Q: The target is a phage head-tail adapter protein from Bacillales: MPSLKPSVGDNHNISLDDVCDLITVDTELDNLNQPVIKEEHPRQLFCARLNVSRAEFAAAGQLGLKPDLVLAVDSDEYDGENQIDYAGKRYAVYRDYLRTDGYTELYCEVKAGVHKNKPPD

The starting binder is a nanobody: QWQLVESGGGLVQAGGSLRLSCTASGFTVSRLVVGWYRQTAGNEREWVAFIYIGGNTKYADSVKGRFTISRDNAKNTVYLQMNSLKPEDTAVYYCAAADFDENLLSWGQGTPVTVSS

Predicted starting complex, target first:
Amino acid sequence: MPSLKPSVGDNHNISLDDVCDLITVDTELDNLNQPVIKEEHPRQLFCARLNVSRAEFAAAGQLGLKPDLVLAVDSDEYDGENQIDYAGKRYAVYRDYLRTDGYTELYCEVKAGVHKNKPPD
Amino acid sequence: QWQLVESGGGLVQAGGSLRLSCTASGFTVSRLVVGWYRQTAGNEREWVAFIYIGGNTKYADSVKGRFTISRDNAKNTVYLQMNSLKPEDTAVYYCAAADFDENLLSWGQGTPVTVSS
């Protein structure tokens, strides 16, 4: 049973034993016609943190992108969200990659800041 | 052979607007990470805005609220809408894109923008 299901072995495979929040944001224009965040909708998923490959560092680095985080999630659970909260930080997904083993890799850069409407007290 | 062609640069008065276009050929922009960069005389090229494959965007602090990057998949084009332009926005603007699946990086030729006071 070594097959493509190396994920079942877990020694060199993915085990979704961590959690993240996939974020959907609603935006609106303020009085200066600038987009601001109206509301955020988190959805929690199991995930696994993966190492960033040398190839990813090289390719992203040529554009000045920083691959700060790579997460694996169950492909059936991922709906294309492009923001993630993980380990106390907000990230933007700059690309994803669908693996053949049922996981999707999310390649992320830490967000420097997020404009949003403050919820009422 | 894929290429990026910028257009839309020119001379504009401070406070005015311009829209830069970056049209791709030989690939599909929705499968690329696309960024706009600018370079002033004697300085390093600096990033301005990105649009990621999933459509999320980011902006340099100096342009937030004034510039908007967007993508039109039907026209295979990425835009940079530049509003409330300032003389310090004067630069040659470059489009760059990466296709991570093909390990390809391409730059456009640059389009000059001059903002007069």

How does it sit?

A: Every structure and outcome here comes from prediction, not measurement. Numbering runs sequentially along each chain, without an antibody scheme.

Binder Y37, F50, A98 and L105 surround L63 on a target helix, with framework Y37 hydrogen-bonding to its backbone. CDR3's F100 lies between that helix and target strand residues Y94 and R95. CDR1's V33 also meets Y94, while CDR2's Y52 and K58 engage target E109.

Q: Were the binder to carry A98L and L105A, how would it fare?

A: Likely better, so this becomes the parent, the best design so far. In CDR3, the larger L98 keeps contact with target L63, while A105 lets go of L63 but retains Q62. The pose shifts, bringing binder A96 against target L63 and F100 against L65. Redistributing hydrophobic bulk may improve the fit, though neither substitution earns separate credit.

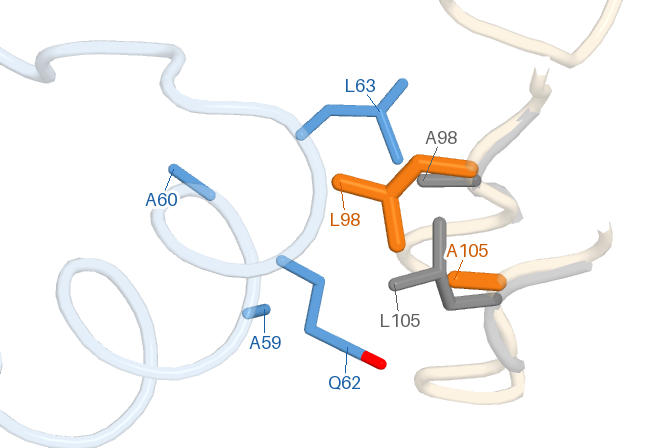
A98L and L105A, with old side chains gray, new ones orange, and target A59, A60, Q62 and L63 blue. Here and below, any dashes link polar atoms that lie close in one sampled model; the description keeps to bonds found in a majority of the models.

Q: Do G55M and A105L make it bind better?

A: No, predicted binding is far worse, with no reliable pose. In the parent, G55 grazes target N82 and A105 rests against Q62. Methionine may strain CDR2, or the restored leucine may crowd a site now holding binder L98.

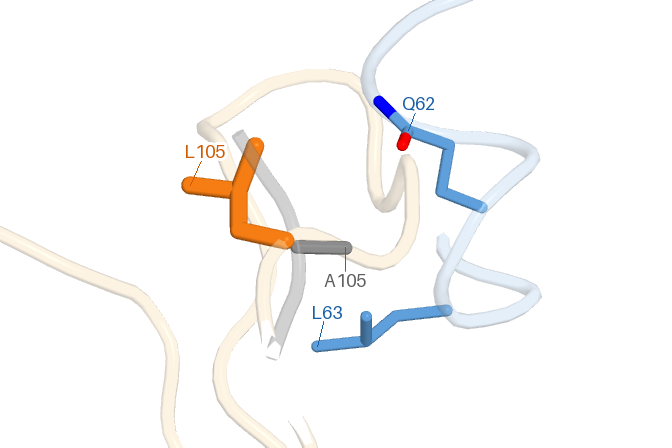
A105L laid onto the parent's pose, near target Q62 and L63.

Q: Is the binder improved by I53V with A97F?

A: It appears not; modelled binding worsens greatly, and placement becomes uncertain. Binder I53 makes a backbone hydrogen bond with target Y94 and leans on R95, while A97 brushes L63. Valine could keep that bond, so reduced packing or the bulky phenylalanine seems a likelier cause.

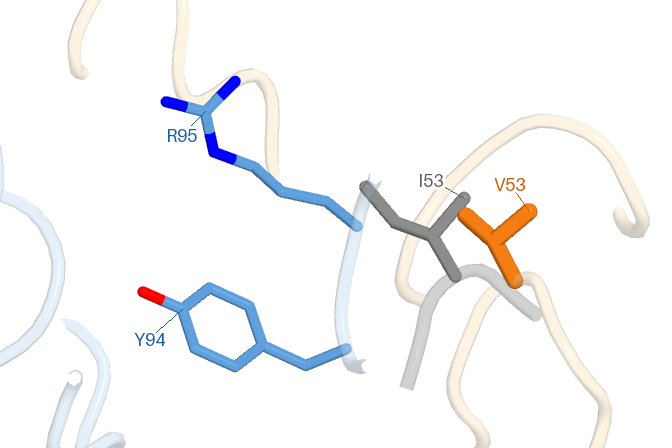
I53V beside target Y94 and R95.

Q: Could I53T and L98F give a tighter hold?

A: No, a far looser one is predicted, without a settled pose. Threonine adds polarity where binder I53 meets target R95, and phenylalanine puts a rigid ring where L98 meets target L63. Either might disrupt the fit.

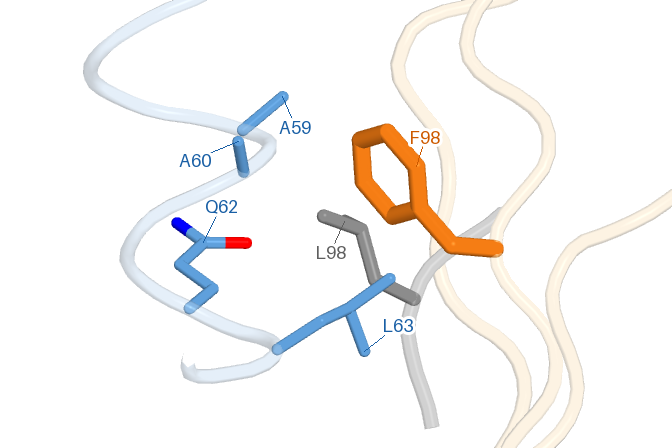
L98F near target A59, A60, Q62 and L63.

Q: Do Y52N and L98F make it a weaker binder?

A: Yes, far weaker in the prediction, with no dependable placement. Binder Y52 covers target L65, A92, V93 and Y94 and hydrogen-bonds to E109. Asparagine is probably too short to do both, but L98F may share the blame.

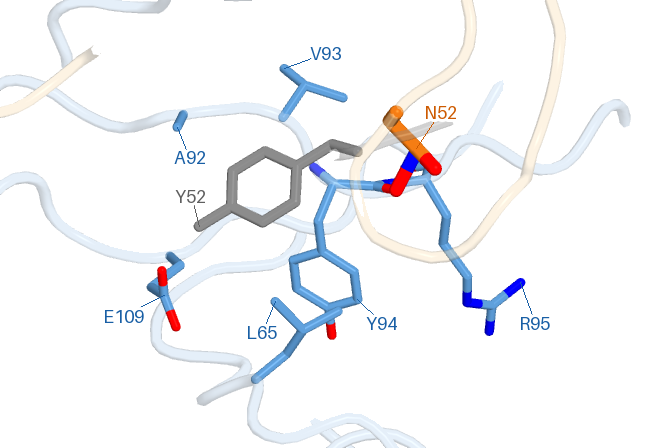
Y52N with target L65, A92, V93, Y94, R95 and E109.

Q: How would Y52M with A105L fare against the parent?

A: Likely far worse, and the pose is unresolved. Methionine lacks the ring that covers the target strand and the hydroxyl that bonds to E109. Its effect cannot be separated from enlarging binder A105 beside target Q62.

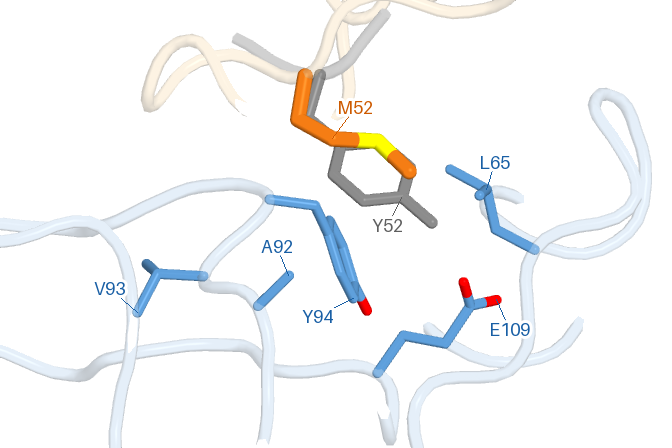
Y52M with target L65, A92, V93, Y94 and E109.

Q: Does binding go up with G54K and A96I?

A: No, it is expected to fall steeply, leaving no clear pose. Binder G54 hydrogen-bonds through its backbone to target N82, and A96 touches L63. Either position may need to stay small.

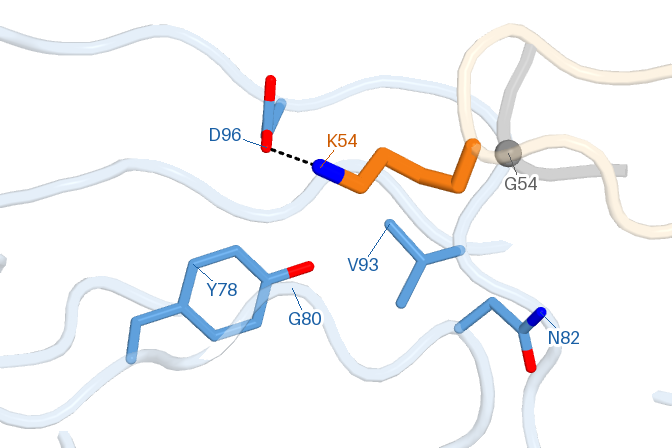
G54K near target Y78, G80, N82, V93 and D96.

Q: Are G54Q and A97Y an improvement?

A: Apparently not; computed binding is much worse and placement unreliable. Glycine permits backbone shapes that glutamine disfavors, perhaps including the one that reaches target N82. Tyrosine could also overfill the space beside target L63.

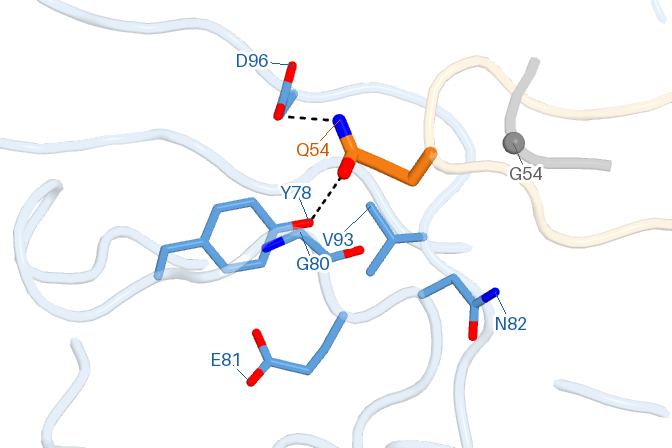
G54Q near target Y78, G80, E81, N82, V93 and D96.

Q: Could F50V and G54I tighten the hold?

A: No, the modelled hold is far looser, with no convincing pose. Valine offers less surface than binder F50 spreads over target L63 and L65, and branched isoleucine may distort the turn beside target N82.

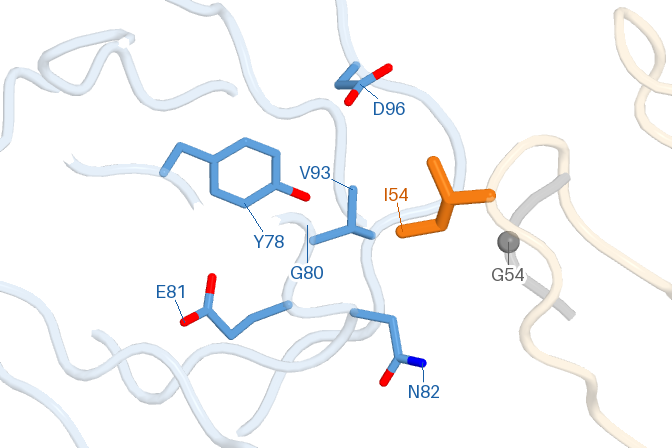
G54I near target Y78, G80, E81, N82, V93 and D96.

Q: Do A97S and F100Q weaken binding?

A: Yes, predicted binding weakens sharply, and the binder cannot be reliably placed. Its F100 contacts target E56, A59, A60, L65, Y94 and R95, whereas A97 only skims L63. Losing the ring is a plausible cause, but this trial doesn't isolate it.

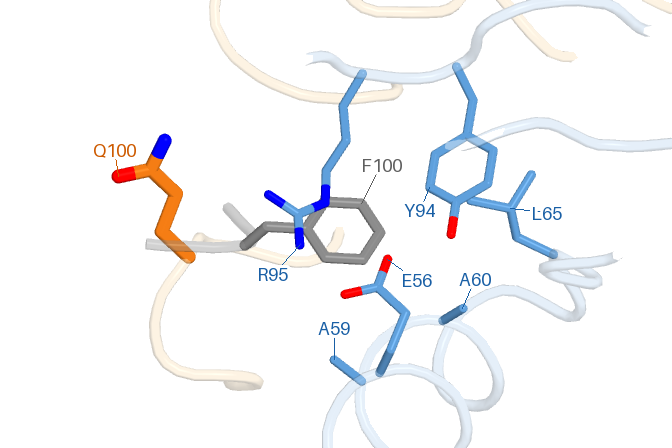
F100Q laid onto the parent's pose, among target E56, A59, A60, L65, Y94 and R95.

Q: Were it to carry L32A and L104K, how would it compare?

A: Likely far better, and both pass into the new parent. Neither position touches the target consistently, before or after. Binder N56 gains a hydrogen bond to the backbone of target V93, hinting at an indirect effect on the loops, but the contacts don't explain so large a gain.

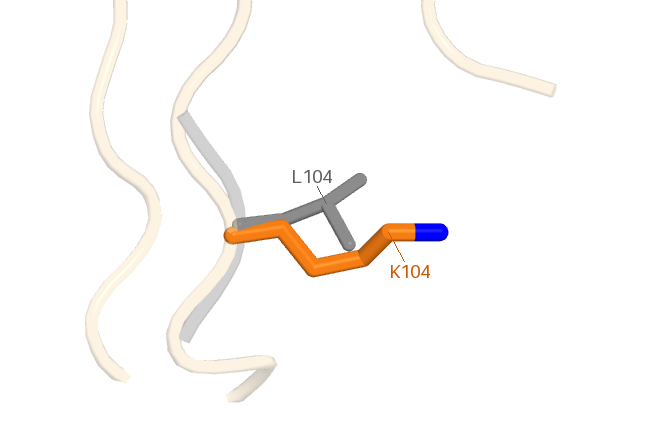
L104K, with no target residue close enough to draw.

Q: Does F100E alone make it bind better?

A: No, modelled binding is far worse, with no trustworthy pose. Glutamate replaces the ring bridging the target's helix and strand. Its charge might suit target R95 but could repel E56, and it offers much less hydrophobic surface.

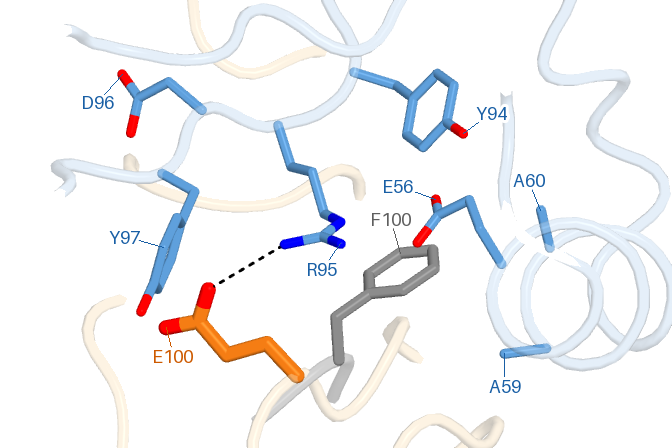
F100E among target E56, A59, A60, Y94, R95, D96 and Y97.

Q: Is the parent improved by F100Q alone?

A: It appears not; predicted binding drops greatly, again without a firm pose. Since neutral glutamine also fails, the likely problem is losing phenylalanine's packing between the target helix and Y94, more than gaining a charge.

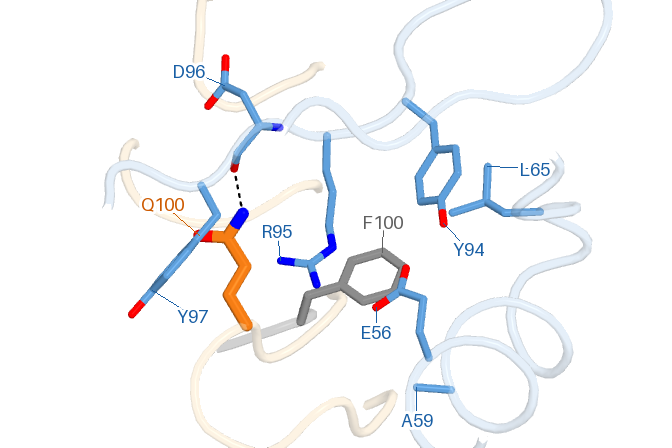
F100Q among target E56, A59, L65, Y94, R95, D96 and Y97.

Q: Could N56H and K58Y give a firmer hold?

A: No, a looser one is expected. Binder N56 hydrogen-bonds to the target backbone at N82 and V93; histidine still bonds to N82 but loses V93. Binder K58 forms a salt bridge with target E109 and bonds to V110's backbone; tyrosine instead rests against A92 and K111. The pose shifts, and the new packing seems not to repay the lost polar contacts.

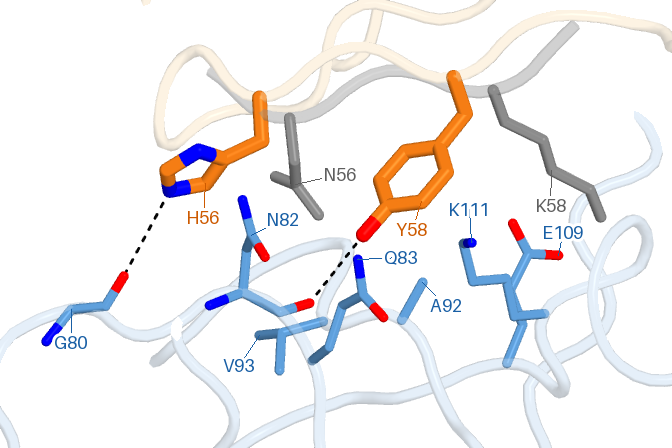
N56H and K58Y near target N82, A92, V93, E109 and K111.

Q: Does E102S make it a weaker binder?

A: No, a stronger one is predicted, and it becomes the parent. Neither residue contacts the target steadily, but nearby contacts change. Binder N103 now meets target A59, and the backbones of N103 and A105 hydrogen-bond to target Q62. Meanwhile, binder F100 gives up target A59, A60 and L65. Serine may let CDR3 settle differently along the helix.

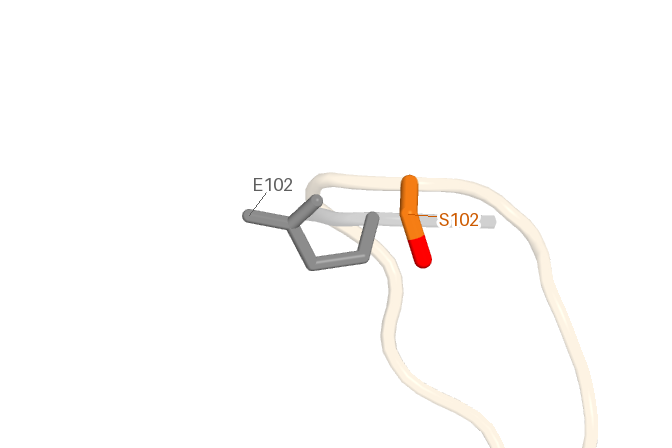
E102S, with no target residue near enough to show.

Q: How would it fare with V33L and K104Y?

A: Likely worse than the parent. Binder L33 keeps target L65 but trades Y94 for L63, and Y104 loses lysine's faint touch on Q62. Binder F100 regains target A59 and A60, while A105 loses its hydrogen bond to Q62. Either substitution could be responsible.

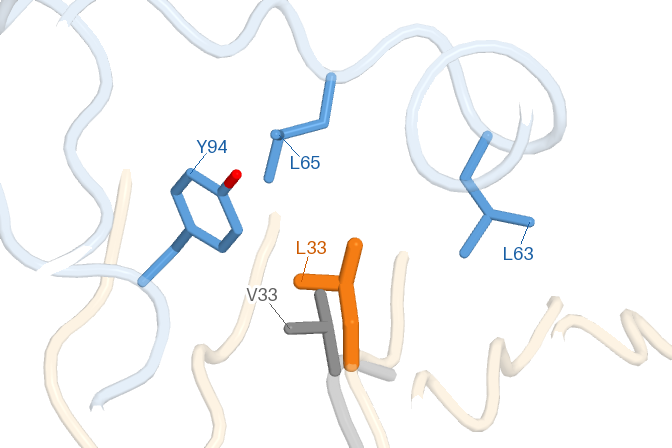
V33L beside target L63, L65 and Y94.

Q: Does L98Y make it bind better?

A: No, computed binding is far worse, and no clear pose emerges. Binder L98 nestles against target A59 and L63, where tyrosine is probably too bulky. That fits both trials containing L98F.

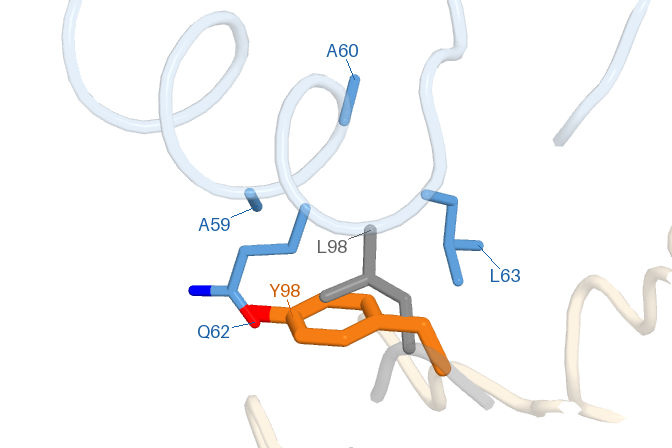
L98Y near target A59, A60, Q62 and L63.

Q: Which design is best overall?

A: The one carrying L32A, A98L, E102S, L104K and L105A: QWQLVESGGGLVQAGGSLRLSCTASGFTVSRAVVGWYRQTAGNEREWVAFIYIGGNTKYADSVKGRFTISRDNAKNTVYLQMNSLKPEDTAVYYCAALDFDSNKASWGQGTPVTVSS

It is predicted to bind far better than the start, with a confidently modelled interface.

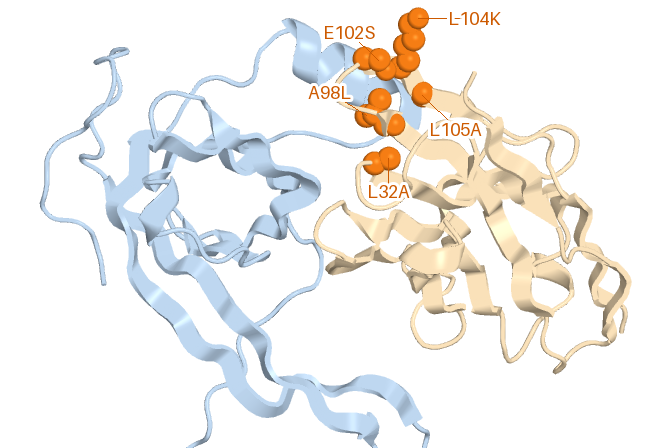
The final complex, with the target pale blue, the binder pale orange and substituted side chains as orange spheres.

Q: What does this target want from a binder?

A: The predictions favor hydrophobic cover for target L63, L65 and Y94: aromatic binder residues at 37, 50, 52 and 100, valine at 33 and leucine at 98. Around these, they favor binder N56 bonding to the target backbone, K58 pairing with target E109, and backbone bonds from I53 to target Y94 and from CDR3 to Q62. Serine at binder 102 and the A32/K104 pair appear to help indirectly.

The clearest things to avoid in the binder are glutamate or glutamine at 100 and tyrosine at 98. Paired substitutions suggest, less certainly, keeping G54, G55, A96, A97 and A105 small and leaving F50, Y52 and I53 intact.